# Mutations in an antibody Fv modelled against Cupin

The starting design is an antibody Fv modelled against Cupin, which may be represented here by a single domain. Everything said about structures and binding comes from computation, not from measurement.

Target sequence: MSDAGPQLRWRDFLMPYTSTPVRLAQVRRDAVSGAVTALVRFPPGWSRDVPVVYAADEQFVLLSGELHMNGTVHRPGVRVTVPGGTARSASSTPCGAVALAWFSSDPNAVRPAGY

Starting design: VH: EVQLQESGPSLVKPSQTLSLTCSVTGDDFIDNPWSWIRKFPGNKLEYMGYIDNEENTDYHPSLKSRISITRDTSKNQYYLQLNSVTTEDTATYYCASDDLDVWGAGTTVTVSS VL: DIVLTQSPATLSVTPGDSVSLSCRASQSVNRNLHWYQQKSHESPRLLIKYASTRESGIPSRFSGSGSGTDFTLSINSVETEDFGMYFCQQYTFFYVTFGGGTKLEIK

A model of the two together, with the target as the first chain:
Amino acid sequence: MSDAGPQLRWRDFLMPYTSTPVRLAQVRRDAVSGAVTALVRFPPGWSRDVPVVYAADEQFVLLSGELHMNGTVHRPGVRVTVPGGTARSASSTPCGAVALAWFSSDPNAVRPAGY
Amino acid sequence: EVQLQESGPSLVKPSQTLSLTCSVTGDDFIDNPWSWIRKFPGNKLEYMGYIDNEENTDYHPSLKSRISITRDTSKNQYYLQLNSVTTEDTATYYCASDDLDVWGAGTTVTVSS
Amino acid sequence: DIVLTQSPATLSVTPGDSVSLSCRASQSVNRNLHWYQQKSHESPRLLIKYASTRESGIPSRFSGSGSGTDFTLSINSVETEDFGMYFCQQYTFFYVTFGGGTKLEIK
Repeated sequence: MSDAGPQLRWRDFLMPYTSTPVRLAQVRRDAVSGAVTALVRFPPGWSRDVPVVYAADEQFVLLSGELHMNGTVHRPGVRVTVPGGTARSASSTPCGAVALAWFSSDPNAVRPAGY
Repeated sequence: EVQLQESGPSLVKPSQTLSLTCSVTGDDFIDNPWSWIRKFPGNKLEYMGYIDNEENTDYHPSLKSRISITRDTSKNQYYLQLNSVTTEDTATYYCASDDLDVWGAGTTVTVSS
Repeated sequence: DIVLTQSPATLSVTPGDSVSLSCRASQSVNRNLHWYQQKSHESPRLLIKYASTRESGIPSRFSGSGSGTDFTLSINSVETEDFGMYFCQQYTFFYVTFGGGTKLEIK
């Protein structure tokens, strides 16, 4: 049997305030804090058009593709930190992307920006 | 097209081990993760756990001490073993795809003396 | 664990009635909430995914709404084949859980 590399449980997951699922593979989860490390595969054309605020701090690095967020085109190899409570403007990825992301707490704790 | 069929005993005595088989046929059965779910009398559904293509498992916390999910890829079969059963384990048992879109027909198991 | 509470437990209706089934989550699941139908002697059938997206082949009389913690499955003009159990189900970063179900039965 050839080595197929690390096997991950990929599943469809709808990120908050979006309409197109991503493919998500959970790498780690802390049951107490809700902190999560995950791989996220964004399909081409994915977007979130509603600005949002996560309670958690996030760090991510792109492994492939590009992600447009907060007026920046993020590219592979650079760690990005987004502090909890920071507004995120519209996000998109015309060509698709794969990211490794860490959230300091439950990433379902998210609300629309403003107010 | 993927098809799932559960098989095993319909009657198991308390304190014994319940053993069920899920047979998978169709296009993409070898490398997919599969789940076990049960439906109790009164129609309550409980997700029991899964096994993936690397044989990693994740089990419902209430079942962790008694449950084992395994597979045999040469036979395209997935197995549920539940130890030390009681009458409260009487249920219809299903295997399903990990996204819970494709379900087997289910097999009813009664735990009774 | 995320607890899903469905209400009512039983709905008795006449074919042609329109109904709404409720599912409430103990904490936000955003839109990662799905609806299943299970008729007598059948396995569960996925109706609605992501709160409101109807599966291919599901009649348009079924619709879903909601986000966060409060969700509704609506059946417009119930048909005789619609009687059975309806379950909500969530899948987020935590364990999969199901609601307790609503039985739709003929009056």

Heavy- and light-chain residues carry the prefixes H: and L:, and unprefixed residues belong to the target. Numbering is sequential along each chain and follows no antibody scheme.

The heavy chain meets the target loop bearing Gln7 and Arg9. CDR-L1 and CDR-L2 lie along Phe13, Leu14, Pro16 and Pro21, while CDR-L3 reaches from Arg9 and Arg11 to Arg29 and the loop around Pro107. Each design is compared with the parent sequence, the best one found up to that point.

## H:Tyr50Trp

H:Tyr50, in CDR-H2, rests against Arg9. With tryptophan here, predicted affinity is higher, and the mutation enters the parent sequence. The new ring touches the same arginine. It may offer the guanidinium group a better surface, but the contacts alone do not explain the gain.

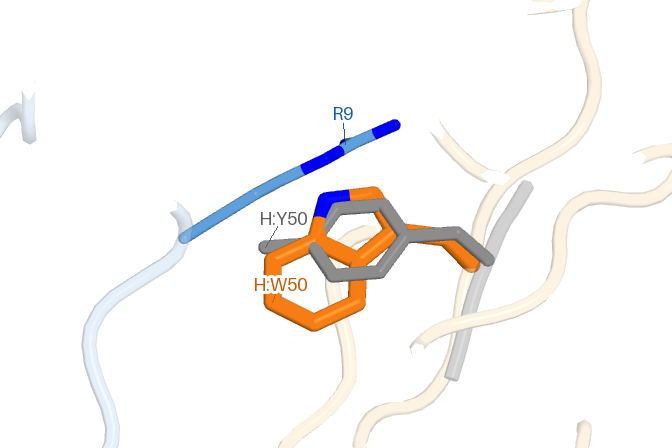
H:Tyr50Trp beside Arg9, with the old side chain in gray, the new one in orange and target residues in blue. Throughout, dashed lines are the polar contacts of just the one model drawn; the text follows the consensus of the predictions, so the two can differ.

## L:Tyr91Ile

In CDR-L3, L:Tyr91 lies against Arg11. Isoleucine gives lower predicted affinity and is not kept. It still reaches Arg11, but a branched aliphatic group probably suits arginine less well than a flat ring, which can stack with the charged group.

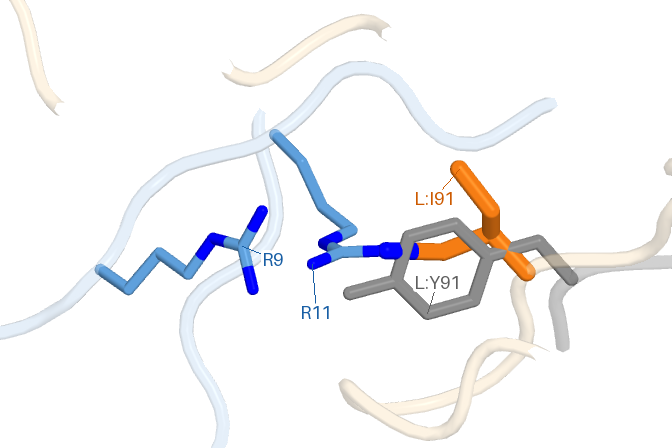
L:Tyr91Ile with Arg9 and Arg11.

## L:Arg31Lys/L:Tyr91Asn/L:Thr92Ile/L:Phe93Met

L:Arg31 of CDR-L1 touches Leu14, and L:Tyr91 touches Arg11. L:Thr92 contacts Asn108 and hydrogen-bonds to Arg11 through its backbone, while L:Phe93 sits among Phe13, Leu24, Val36 and Pro107. Predicted affinity is far lower for this combination, so the parent sequence stands. The complex cannot be modelled reliably. Removing two aromatic rings from CDR-L3 is a plausible cause, though the mutations cannot be judged separately.

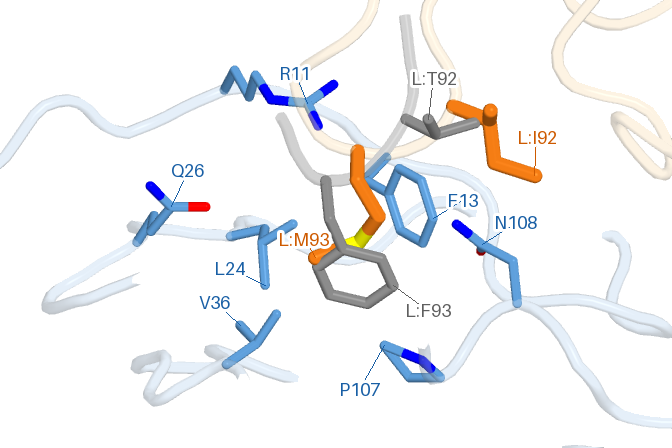
L:Phe93Met and L:Thr92Ile with nearby target residues, including Arg11, Phe13, Leu24 and Pro107.

## L:Phe93Asn

This design changes only L:Phe93, the ring nestled among Phe13, Leu24, Val36 and Pro107. The result is a much lower predicted affinity, and phenylalanine stays. No dependable binding arrangement emerges, probably because a small polar amide cannot cover this hydrophobic patch.

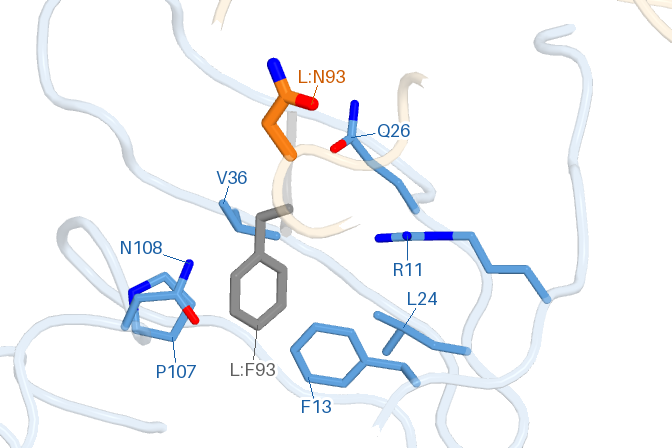
L:Phe93Asn with Phe13, Leu24, Val36, Pro107 and their neighbours.

## L:Phe93Val

Valine replaces the same ring at the same nonpolar patch. Here too, predicted affinity is far lower and the mutation is dropped. The position of the Fv on the target is uncertain. Hydrophobicity alone seems insufficient, since valine lacks the reach and surface of phenylalanine.

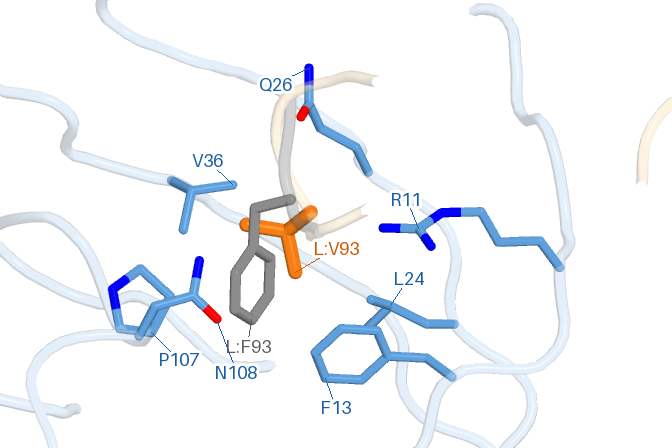
L:Phe93Val amid target residues including Phe13, Leu24, Val36 and Pro107.

## H:Glu54Asp/H:Asp98Ser/L:Arg31Tyr/L:Tyr50Leu

H:Glu54 of CDR-H2 touches Gln7, and H:Asp98 of CDR-H3 forms a salt bridge with Arg9. L:Arg31 contacts Leu14, while L:Tyr50 of CDR-L2 covers Leu14 and Pro21 and hydrogen-bonds to the Asp12 backbone. The design has lower predicted affinity and is set aside.

The Fv settles differently on the target. H:Asp54 pairs with Arg28, L:Tyr31 touches Leu14, and L:Leu50 meets Asp12 and Pro21, but H:Ser98 has no consistent partner. CDR-H1 gains contacts from Gln7 to Arg9, while the H:Trp50–Arg9 and L:Asn30–Pro16 contacts and the L:Thr92–Arg11 hydrogen bond disappear. The new interactions apparently do not make up for the lost ones.

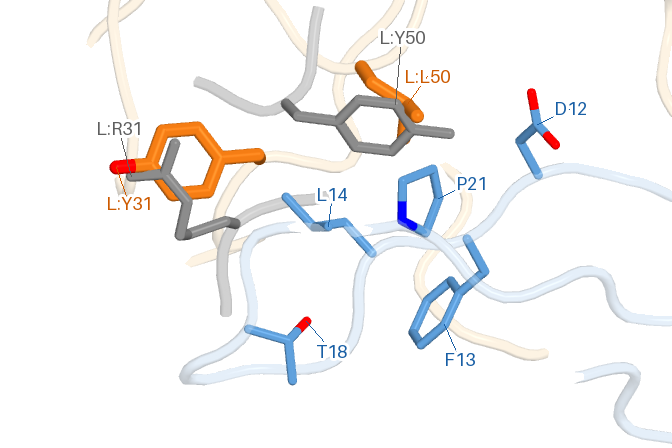
L:Tyr50Leu and L:Arg31Tyr with Asp12, Phe13, Leu14, Thr18 and Pro21.

## L:Phe94Asp

L:Phe94, in CDR-L3, leans on Arg29 in a target strand. Aspartate makes predicted affinity far higher, and this design becomes the parent sequence. The carboxylate forms a salt bridge with Arg29, and this charge pairing probably drives the gain. Elsewhere, the backbones of H:Thr57 and L:Ser28 gain hydrogen bonds to Gln7 and Asn108, respectively, and L:Phe93 trades its Leu24 contact for one with Arg29.

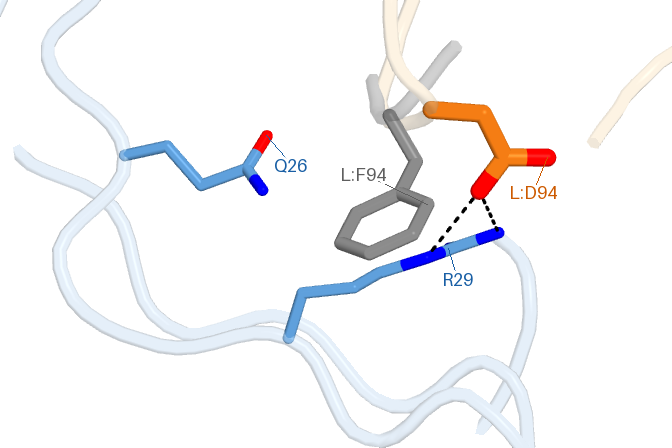
L:Phe94Asp with Gln26 and Arg29.

## H:Asp98Asn

The salt-bridge partner of Arg9, H:Asp98, becomes a neutral amide of similar shape. Predicted affinity is lower, so aspartate is retained. Asparagine hydrogen-bonds to Arg9 and the Trp10 backbone, but these bonds probably do not replace the charge attraction. Neighbouring H:Asp99 also comes near Asp12, which may add repulsion.

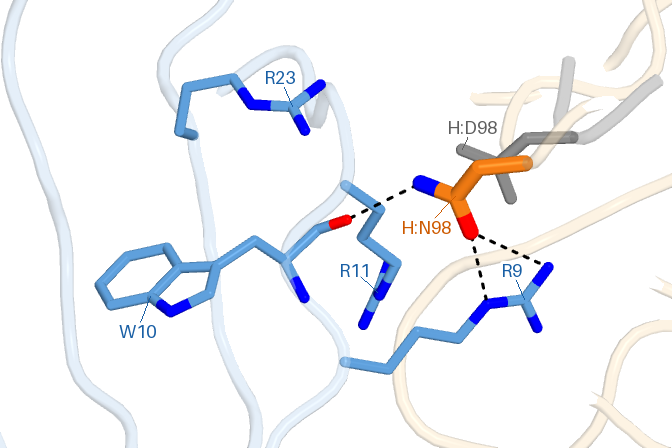
H:Asp98Asn with Arg9, Trp10, Arg11 and Arg23.

## L:Arg31Ser/L:Tyr91Arg/L:Thr92Gln/L:Phe93Thr

In the parent sequence, L:Arg31 touches Leu14 and bonds to the Thr18 backbone, and L:Tyr91 engages Arg9 and Arg11. L:Thr92 contacts Arg11, Phe13 and Asn108, while L:Phe93 spans Phe13, Gln26, Arg29, Val36, Pro107 and Asn108. Together the mutations give far lower predicted affinity, and none is kept.

L:Gln92 preserves the threonine's contacts, but L:Ser31 only grazes Leu14, and L:Thr93 merely brushes Arg11. L:Arg91 still touches Arg11 but brings a positive charge near Arg9. L:Asp94 switches from Arg29 to Arg11, and L:Ser28 loses its bond to Asn108. Lost hydrophobic contact and charge repulsion may both contribute.

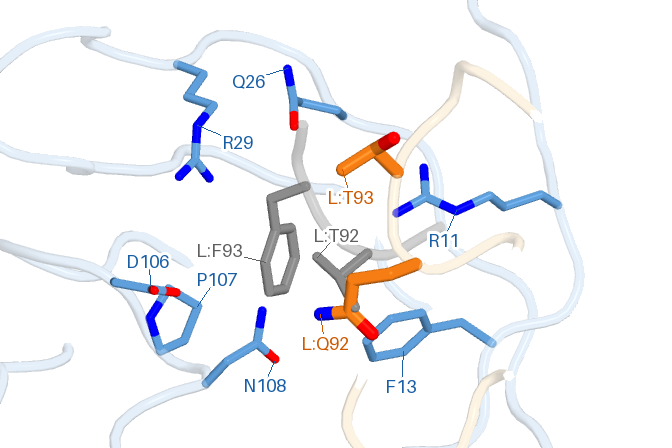
L:Phe93Thr and L:Thr92Gln with target residues including Arg11, Phe13, Arg29 and Asn108.

## L:Ser28Met/L:Arg31Ser/L:Asn32Gly/L:Tyr91Ile

Within CDR-L1, the L:Ser28 backbone bonds to Asn108, L:Arg31 contacts Leu14 and Thr18, and L:Asn32 lies against Phe13 and Leu14, bonding to the Leu14 backbone. L:Tyr91 meets Arg9 and Arg11. Predicted affinity is much lower, and the parent sequence is unchanged. The model finds no convincing placement. L:Tyr91Ile is already unfavorable alone, and shortening the side chains facing Leu14 may compound the loss.

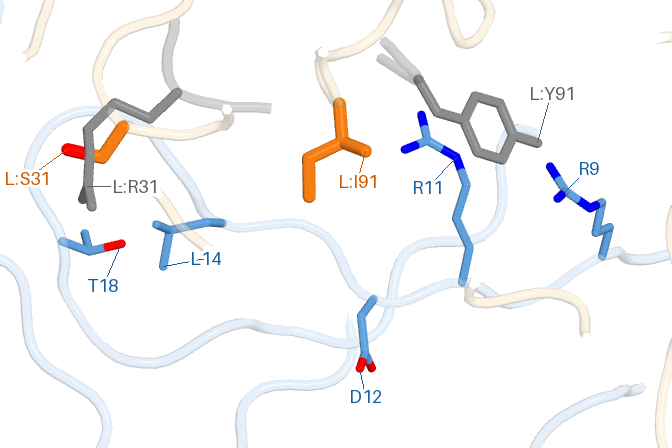
L:Tyr91Ile and L:Arg31Ser with Arg9, Arg11, Asp12, Leu14 and Thr18.

## L:Asn32Ser

L:Asn32, which touches Phe13 and Leu14 and hydrogen-bonds to the Leu14 backbone, is now mutated alone. Serine yields lower predicted affinity and is not adopted. It only skims Phe13 and is probably too short to make the hydrogen bond. Although L:Asn30 gains contact with Asn108, the L:Arg31–Leu14, L:Tyr50–Pro21 and H:Thr57–Gln7 interactions are lost, suggesting that the asparagine helps seat the wider interface.

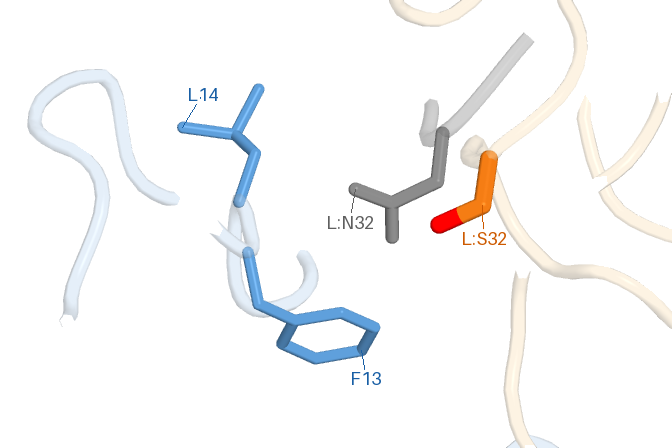
L:Asn32Ser with Phe13 and Leu14.

## H:Asn56Ser/H:Asp98Gly/L:Asn30Ile/L:Phe93Pro

H:Asn56 of CDR-H2 lightly contacts Gln7 and Leu8, and H:Asp98 pairs with Arg9. L:Asn30 touches Pro16 and hydrogen-bonds to Asn108, while L:Phe93 occupies the patch around Phe13, Val36 and Pro107. This set has far lower predicted affinity and is discarded. No trustworthy complex is obtained. The design removes both the H:Asp98 charge and the L:Phe93 ring, losses that are each costly in single mutants.

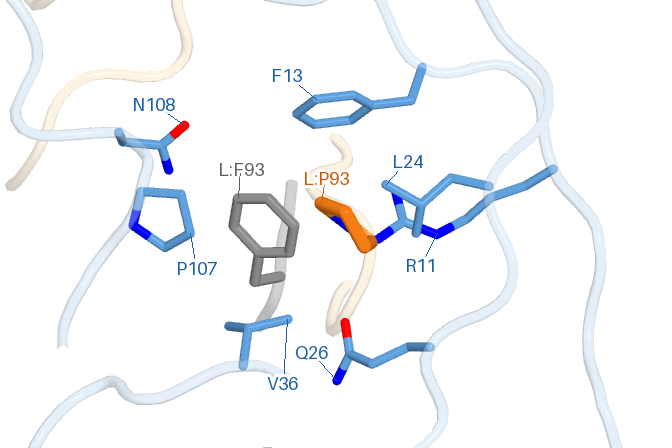
L:Phe93Pro laid onto the earlier design's pose, with target residues including Phe13, Leu24, Val36 and Pro107.

## L:Val29Phe

L:Val29, in CDR-L1, makes only marginal contact with Asn108. With phenylalanine, predicted affinity is far lower, so valine remains. The ring is equally peripheral, while the H:Thr57–Gln7 bond and the L:Phe93–Arg29 contact are lost. These changes hardly explain so large an effect. This position often points into the antibody, where extra bulk could distort the loop.

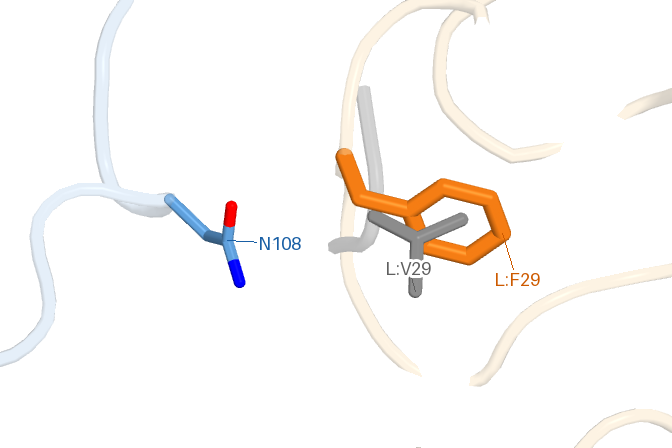
L:Val29Phe with Asn108.

## H:Asp52Asn/H:Asn53Glu/L:Thr92Ser/L:Phe93Trp

In CDR-H2, H:Asp52 just reaches Leu8, and H:Asn53 has no lasting target contact. L:Thr92 touches Phe13 and bonds to Arg11 and Asn108, while L:Phe93 contacts Phe13, Gln26, Arg29, Val36, Pro107 and Asn108. Predicted affinity is higher, and all four mutations pass into the parent sequence.

Neither new heavy-chain residue engages the target consistently. L:Ser92 keeps the hydrogen bonds but leaves Phe13. L:Trp93 lies against Phe13, Leu24, Gln26, Arg29, Val36, Ala38 and Pro107. Fuller coverage of this patch is a plausible reason for the gain, but no design tests the tryptophan alone.

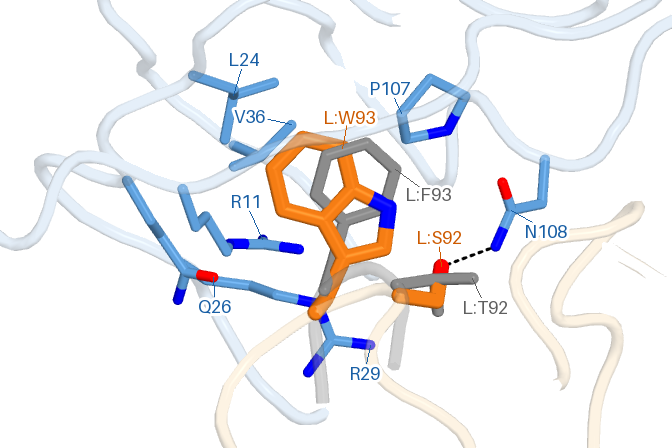
L:Phe93Trp and L:Thr92Ser with Arg11, Leu24, Gln26, Arg29, Val36, Pro107 and Asn108.

## H:Trp50Phe

H:Trp50, resting against Arg9, is replaced by a smaller ring. Predicted affinity is about the same, and the parent sequence keeps tryptophan. Phenylalanine maintains the Arg9 contact, so ring size seems unimportant in this background. The earlier gain over tyrosine might instead reflect removal of the hydroxyl, though the contacts do not establish this.

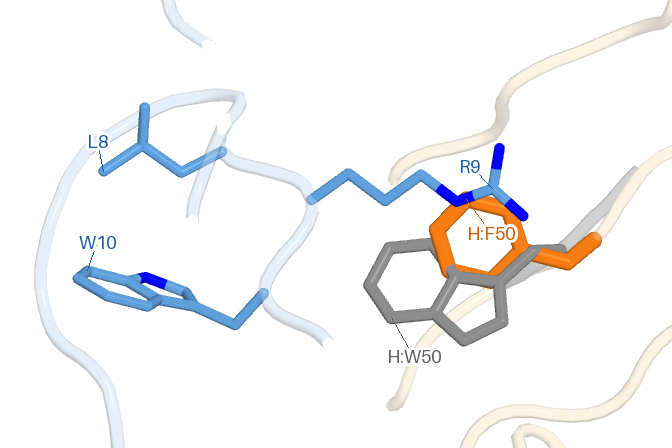
H:Trp50Phe with Leu8, Arg9 and Trp10.

## L:Tyr91Trp

L:Tyr91 now lies against Arg9 and Arg11, hydrogen-bonding to Arg11 through both backbone and side chain. Tryptophan leaves predicted affinity essentially unchanged and is not carried forward. It preserves contact with both arginines and the backbone bond, but loses the side-chain bond. Nearby, L:Trp93 exchanges its packing against Gln26 for a backbone hydrogen bond, and L:Asp94 loses its bonds to that residue. Given the isoleucine result, an aromatic face probably matters more here than the hydroxyl.

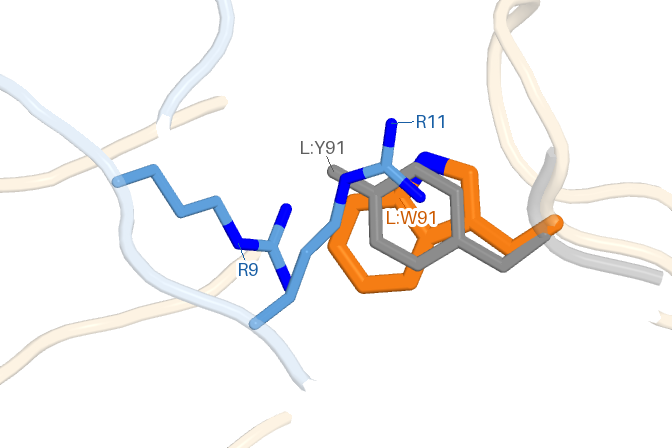
L:Tyr91Trp with Arg9 and Arg11.

## The best design and what the target favors

The best design carries H:Tyr50Trp/H:Asp52Asn/H:Asn53Glu/L:Thr92Ser/L:Phe93Trp/L:Phe94Asp. Its predicted affinity is far higher than that of the starting design, and its interface is modelled with confidence.

Final sequence: VH: EVQLQESGPSLVKPSQTLSLTCSVTGDDFIDNPWSWIRKFPGNKLEYMGWINEEENTDYHPSLKSRISITRDTSKNQYYLQLNSVTTEDTATYYCASDDLDVWGAGTTVTVSS VL: DIVLTQSPATLSVTPGDSVSLSCRASQSVNRNLHWYQQKSHESPRLLIKYASTRESGIPSRFSGSGSGTDFTLSINSVETEDFGMYFCQQYSWDYVTFGGGTKLEIK

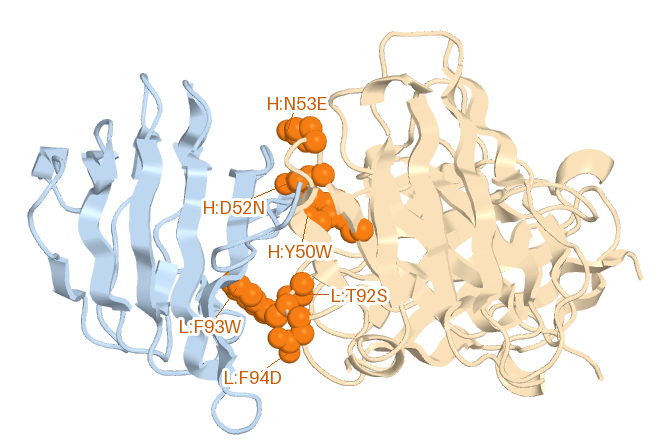
The whole final complex, with the target in pale blue, the binder in pale orange and side chains that differ from the start as orange spheres.

The predictions favor a binder that covers Cupin's hydrophobic patch and complements the arginines around it. CDR-L3 is central. L:93 needs a large aromatic side chain, phenylalanine or tryptophan, against Phe13, Leu24, Val36 and Pro107. L:94 favors aspartate opposite Arg29, and L:91 favors tyrosine or tryptophan beside Arg9 and Arg11. Threonine and serine both fit at L:92, whose backbone bonds to Arg11.

On the heavy chain, the predictions favor tryptophan or phenylalanine at H:50 against Arg9, and a negative charge at H:98. In the final model, H:Asp98 pairs with Arg23, while H:Asp58 supplies the salt bridge to Arg9. In CDR-L1, asparagine is preferred at L:32 for its reach to the Leu14 backbone.

The changes to avoid, according to these predictions, are smaller or polar residues at L:93, loss of the ring at L:91, neutralizing H:98, shortening L:32 and adding bulk at L:29. A positive charge facing Arg9 also looks unfavorable, although it appears only alongside other mutations.